The target is a heme-binding domain-containing protein from a Chitinophagaceae bacterium.

Target sequence: MAKKIFYSILAIFAILQLFQPDRNISSENLKSDLANYYDIPNNVESLLNSTCYDCHSNNTDYPWFINIQPIGWYMQSKINKGKSKLNFSEFGLLSTQDATEKLDEIQEVMNKNTMPLHSYKWYNKDADITIEQRDAIAQWALNLSKQISNDSTAALNKDTSLLRVLH

Starting minibinder sequence: SHIIHEIIREEKKEEVKEKLEEVKESENVEEGKEIIEEIIKIIGEFNGYPPERIEEVIEIIKPVIETPEDVLEIVETFEIPLEAW

Predicted complex (target, then binder):
């Protein structure tokens, strides 16, 4: 009785391990990646890499227990959702409007301390950043969003001025 | 390539579903066991498990399967995660 119950639990656990999620792994360094496309202060880049890129890029540094299901399914589900909302590996492909919207969202989640997720900070202590570090990310996001908006506005104003000259 | 991988997964998912139905219709425990071992190999090979890891799973499961009821219980155990796969 107890022996058969133990073996049945072990068999269920073994069957679950057969169903591994696809891993988010890439060695490719894209020109569209945020850090390659824009000039980012070194301290902000380091923070983004340690706190955001695991769930928001094409490459995740996995802990050893990703291979233990159902824990791995949960972790990969969070990675997939994070990438679908924002993928830093493809940031340079965003339109001006989408890029500024995403940067404004980064500022908001840093100010509200809603990211990184508590579950992520549990196994990655480097992601449990200080308020000063969150402020650095938020200020960077704000400044870049303004820069991108100003460049777009300047281009629009230049086009308008050219039309006036031609008339 | 990730699109090709997803297509292959759907093909393997359907193959596994068909074999699970064959297990349900098997007339004896040994026939059911052999099909279950095939299912384990299909899934394990798709995920890139080395053959020795696949054999470890087979060896864990084999002693659980002694009766026709055991076979059906294993089938049900596969069906739950397969839906999400």

Every structure here, and every gain, loss or tie, was computed rather than measured.

## Round 1: R9D/I40F

Given R9D/I40F, the starting design was predicted to bind the target worse. R9 on binder helix 1 had formed a salt bridge with target D22, and I40 on helix 2 had rested against target L18. The variant could not be placed reliably, so its contacts were unknown, but aspartate might have repelled D22 and phenylalanine might have crowded L18.

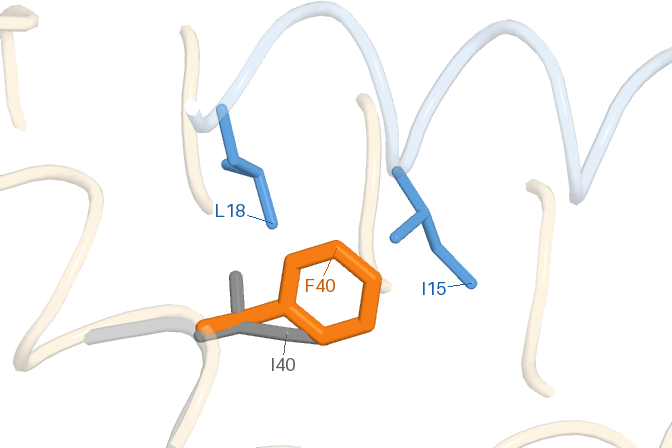
I40F near target I15 and L18, overlaid on the earlier pose, with the old side chain gray, the new one orange and target residues blue. Each close-up shows one of several predicted models, with close polar atoms joined by dashes; the text follows the consensus of the predictions, so the two can differ.

## Round 2: I60W/F78Y

When I60W/F78Y was introduced into the running best, still the starting design, predicted binding weakened. I60 on binder helix 3 had touched target L10 and A14, while F78 on helix 4 had met target I15, L18 and F19. No dependable complex emerged. Tryptophan's bulk or the cost of burying a tyrosine hydroxyl among nonpolar side chains could have been responsible.

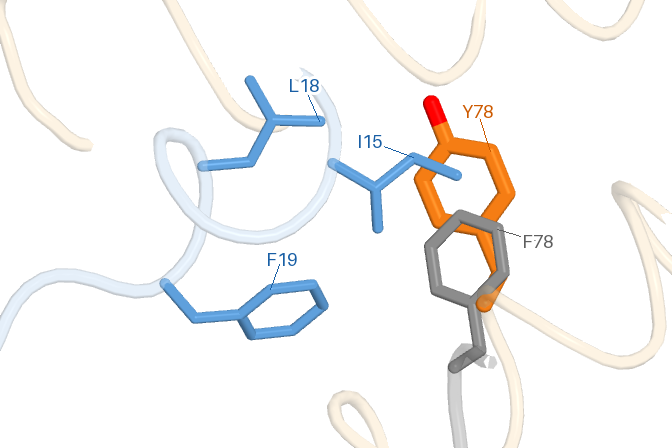
F78Y beside target I15, L18 and F19.

## Round 3: V57A/F78R/L82I

With V57A/F78R/L82I, the complex was expected to be less stable. Binder V57 had contacted target L18, and binder L82 target F19, both in the patch covered by F78. The new binding mode was uncertain. A charged arginine facing that greasy patch was a plausible cause, though the substitutions were not tested separately.

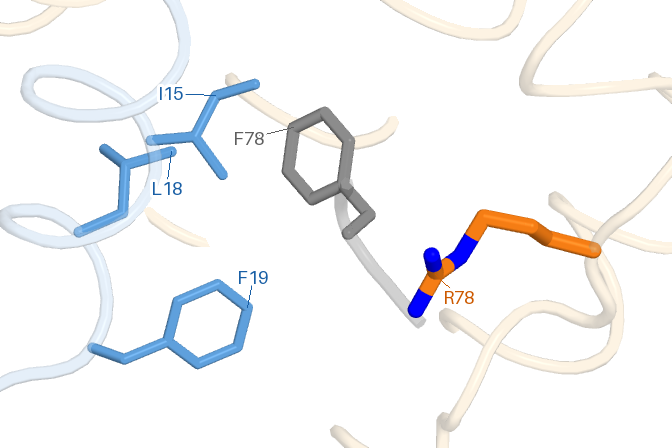
F78R overlaid on the earlier pose, with target I15, L18 and F19.

## Round 4: R9Y/V57P/V64W

In the model, R9Y/V57P/V64W rendered the binder less sticky toward the target. With no trustworthy geometry, only general chemistry offered reasons. Tyrosine lacked the charge to pair with target D22, proline could have distorted binder helix 3, and tryptophan may have been too large where V64 had met target Y7.

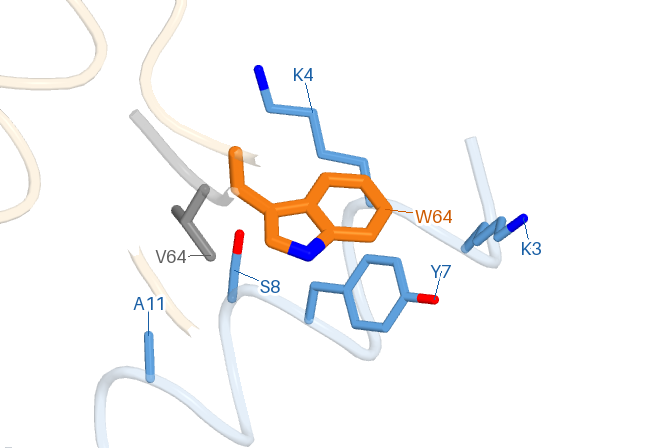
V64W overlaid on the earlier pose, with target K3, K4, Y7, S8 and A11.

## Round 5: H5E/I40K

H5E/I40K made for a worse predicted binder. Binder H5 had hydrogen-bonded to target D22, and I40 had given target L18 a nonpolar partner. The variant found no convincing placement, perhaps because it offered an acid to an acid and a charge to a leucine. The starting design remained the running best.

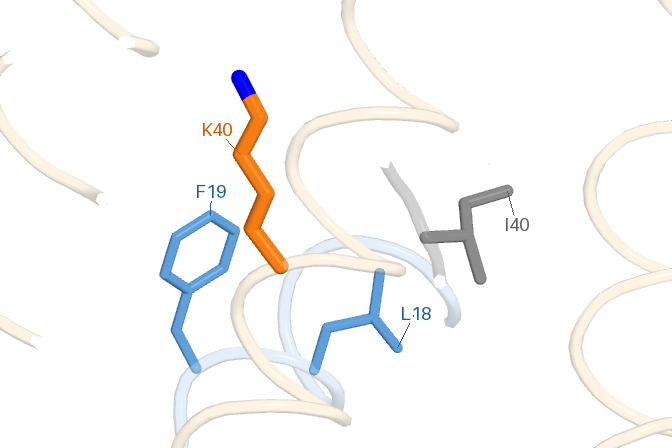
I40K overlaid on the earlier pose, with target L18 and F19.

## Round 6: Y49F/E73L

Given Y49F/E73L, the binder was predicted to bind far better, and this became the running best. Y49, in a binder loop, had hydrogen-bonded to target Q20 and the backbone of Q17. F49 gave up both bonds but kept its ring against target L18 and Q20. On binder helix 4, neither E73 nor L73 made a consistent target contact.

The contacts did not explain so large a gain. The hydroxyl's bonds may not have repaid the cost of shedding water, or leucine may have steadied its helix, but neither substitution could be credited alone.

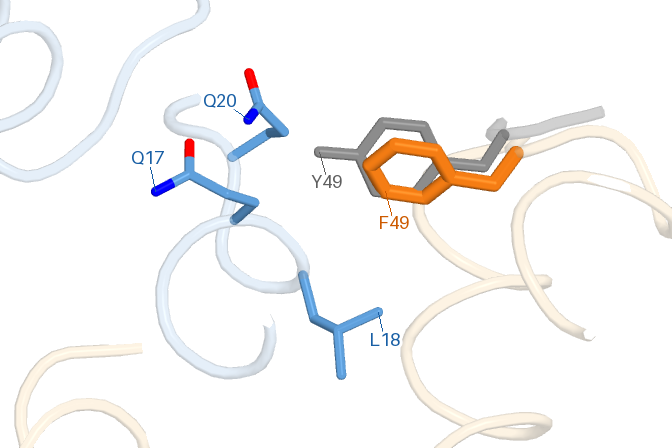
Y49F beside target Q17, L18 and Q20.

## Round 7: P81A

When P81A was introduced into the running best, predicted binding improved, and the substitution was kept. Alanine touched target F19 and W73, just as proline had. The new contacts lay elsewhere: binder L73 reached target I12, binder A84 met target W73, and binder W85 hydrogen-bonded to the backbone of target Q20. Proline lacks the amide hydrogen that a regular helix needs, so replacing it probably let helix 4 settle more closely along the target.

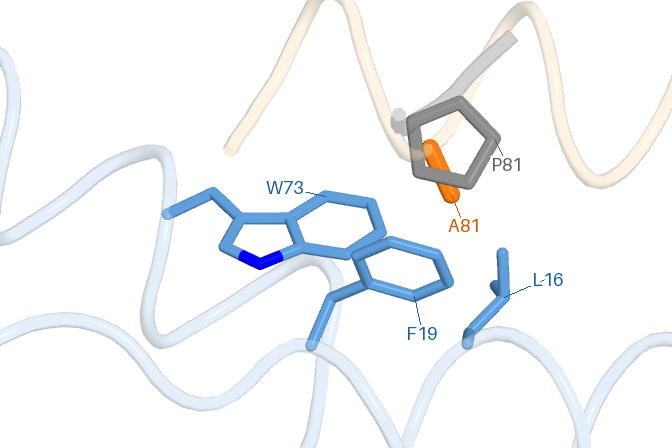
P81A beside target L16, F19 and W73.

## Round 8: L73R/A81K

With L73R/A81K, the modelled complex was far less stable. Binder position 73 traded its contact with target I12 for a positive charge near target K4, a likely repulsion. K81 retained target F19 and W73 and added L16, but binder L82 and A84 lost their contacts and W85 its hydrogen bond. The longer side chain may have displaced the end of helix 4.

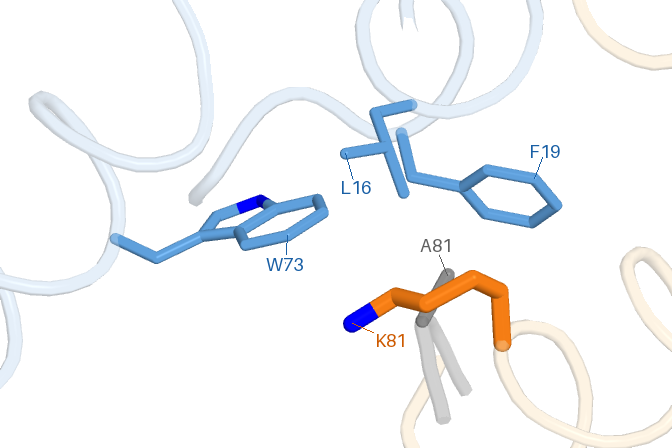
A81K beside target L16, F19 and W73.

## Round 9: F49A/F78M/A81R

In the model, F49A/F78M/A81R left the binder far less sticky. It removed two aromatic rings that had flanked target L18 and put a charge where alanine had met target F19 and W73. Poorer hydrophobic packing was a reasonable guess, with no reliable structure to check it against.

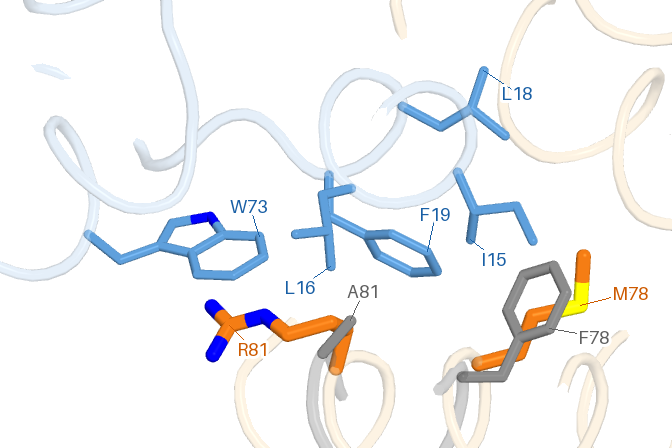
A81R and F78M with target I15, L16, L18, F19 and W73.

## Round 10: I60L/I61F/F78V

I60L/I61F/F78V made essentially no difference to predicted binding and was not carried forward. Binder position 60 shifted from target A14 to L10 and A11. F61 only grazed target A11 and I15, and V78 only grazed target I15 and F19. Binder V64 and T77 also lost contacts, but I40 and V57 both picked up target I15. Repacking may have offset the losses, and a ring at position 78 was evidently dispensable in this combination.

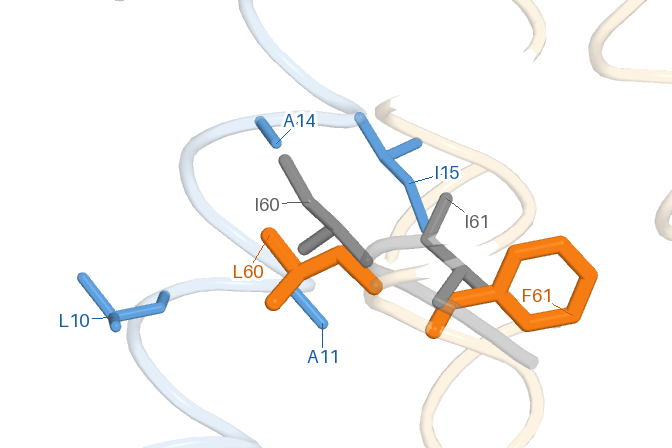
I60L and I61F with target L10, A11, A14 and I15.

## Round 11: I43V/I60L/T77W

Given I43V/I60L/T77W, the binder was expected to bind worse. V43 kept target L18 and F19, and L60 shifted as in round 10, again alongside lost contacts at binder V64. W77 held target I12 but dropped I15, and binder L73 lost target I12. Since I60L had appeared in a neutral variant, crowding by tryptophan or looser packing by valine seemed the likelier cause.

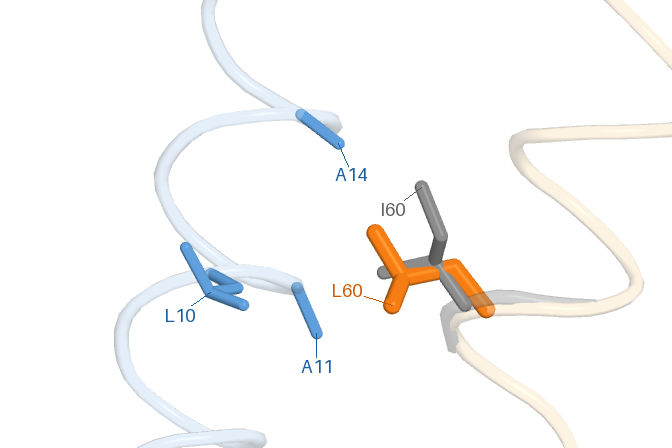
I60L beside target L10, A11 and A14.

## Round 12: N47L/V64T/E66Q

When N47L/V64T/E66Q entered the running best, predicted binding weakened sharply. Binder N47 had hydrogen-bonded to the backbone of target L18, V64 had nestled against target Y7, S8 and A11, and E66 had formed a salt bridge with target K4. The variant's placement was unresolved, but leucine's side chain cannot hydrogen-bond, threonine is more polar than valine, and glutamine is uncharged. Any of these could have contributed.

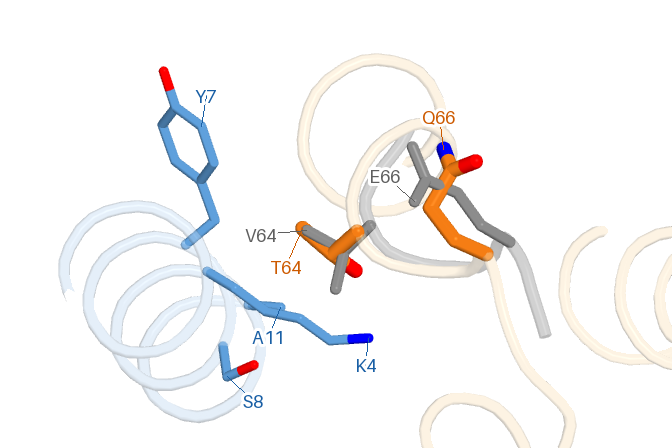
V64T and E66Q with target K4, Y7, S8 and A11.

## Round 13: I61F/F78Y/L82V

With I61F/F78Y/L82V, the complex was computed to be far less stable. The replaced residues had together covered target A11, I15, L18 and F19, and no credible arrangement took their place. I61F had been tolerated in round 10, whereas F78Y had now appeared in two losing variants. That cast suspicion on the hydroxyl, although shortening L82 could also have mattered.

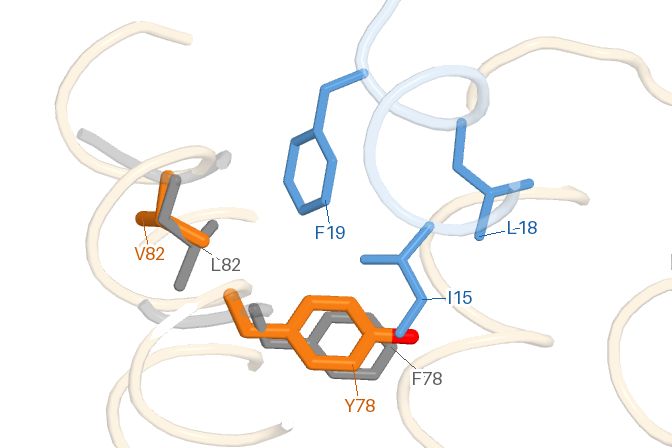
F78Y and L82V with target I15, L18 and F19.

## Round 14: E6L/R9K/A84N

E6L/R9K/A84N made for a better predicted binder and became the running best. K9 preserved the salt bridge to target D22, N84 stayed against target W73, and L6, like E6, only brushed target D22. Binder F78 lost target L18, so the contacts offered no clear explanation. Removing a negative charge near D22 may have helped.

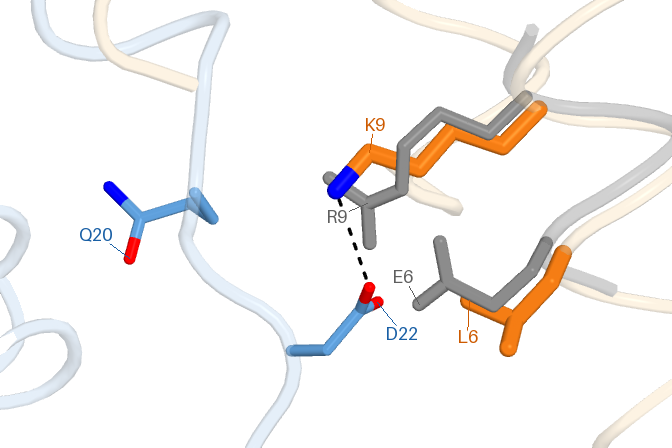
R9K and E6L with target Q20 and D22.

## Round 15: L6E/F49Q/A81L

In the model, L6E/F49Q/A81L rendered the binder far less sticky. E6 put a negative charge close to target D22. Q49 hydrogen-bonded to the backbone of target Q17 but gave up the ring's packing against target L18 and Q20, probably a poor trade. L81 reached target I15 and L16 while losing W73, and binder N84's contact and W85's hydrogen bond disappeared, echoing round 8.

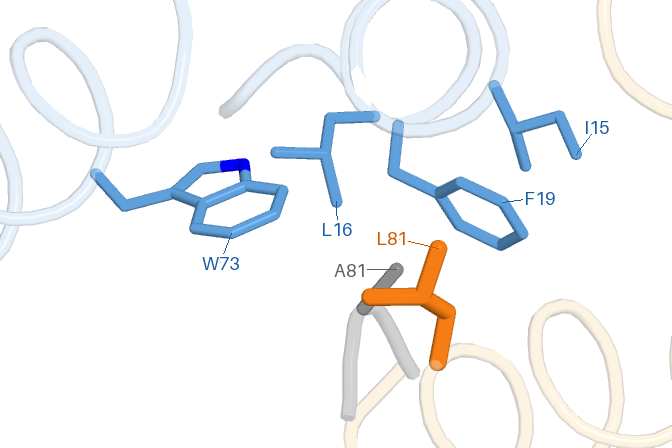
A81L beside target I15, L16, F19 and W73.

## Round 16: H5I/N47Q/A81L

Given H5I/N47Q/A81L, the binder was predicted to bind worse. I5 lost the hydrogen bond to target D22, while Q47 preserved the one to the backbone of target L18. L81 touched more of the target than alanine had, but binder T77, L82 and N84 lost target I12, F19 and W73, respectively. Bulk at position 81 again seemed to come at its neighbors' expense.

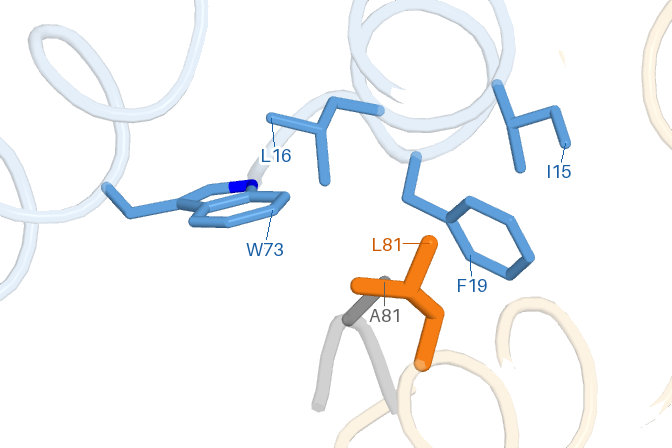
A81L with target I15, L16, F19 and W73.

## Round 17: K9M/L82F

When K9M/L82F was introduced into the running best, predicted binding fell steeply. M9 made only glancing contact with target D22 in place of the salt bridge, and binder H5 lost its hydrogen bond to the same residue. F82 still lay against target F19. Losing both polar links was the more visible explanation, though the larger ring could not be cleared.

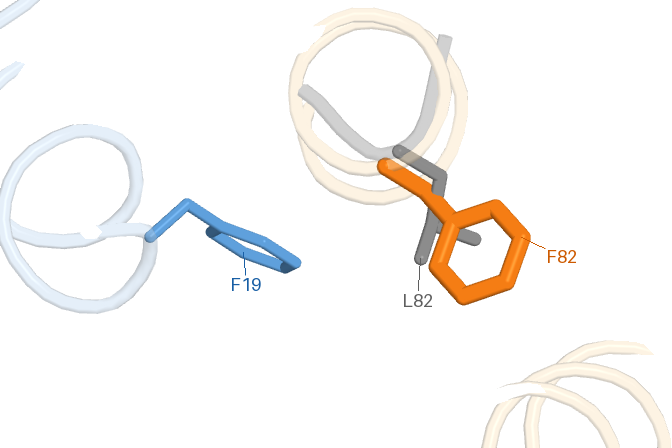
L82F beside target F19.

## What the predictions favor

The overall best came from round 14. It carried E6L/R9K/Y49F/E73L/P81A/A84N and was predicted to bind far better than the start, with a confidently modelled interface.

Final sequence: SHIIHLIIKEEKKEEVKEKLEEVKESENVEEGKEIIEEIIKIIGEFNGFPPERIEEVIEIIKPVIETPEDVLLIVETFEIALENW

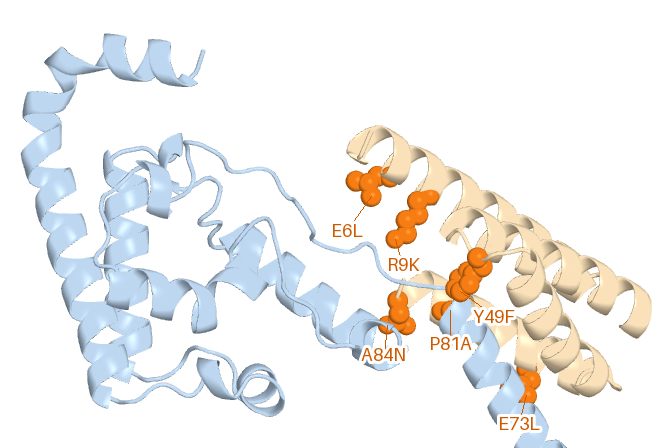
The final complex, with the target pale blue, the binder pale orange and side chains that differ from the start as orange spheres.

The predictions favored a nonpolar face over target A11, I12, I15, L18 and F19. Binder I40, I43, F49 and V57 surrounded L18, while I61, V64, L73, I74, T77, F78, L82 and W85 covered the rest. Phenylalanine appeared to suit position 49, and a small, helix-friendly alanine suited position 81 against target F19 and W73. P81A was the only gain traced to a single substitution.

Around that face, the favored designs kept matched polar partners: H5 and a positive residue at position 9 for target D22, acidic E66 and D70 for target K4, and an amide at position 47 for the backbone of target L18. On the evidence of combined substitutions, the predictions argued against like charges near target D22 or K4, charged residues at binder positions 40 or 78, tyrosine at 78, tryptophan at 60, 64 or 77, and long side chains at 81.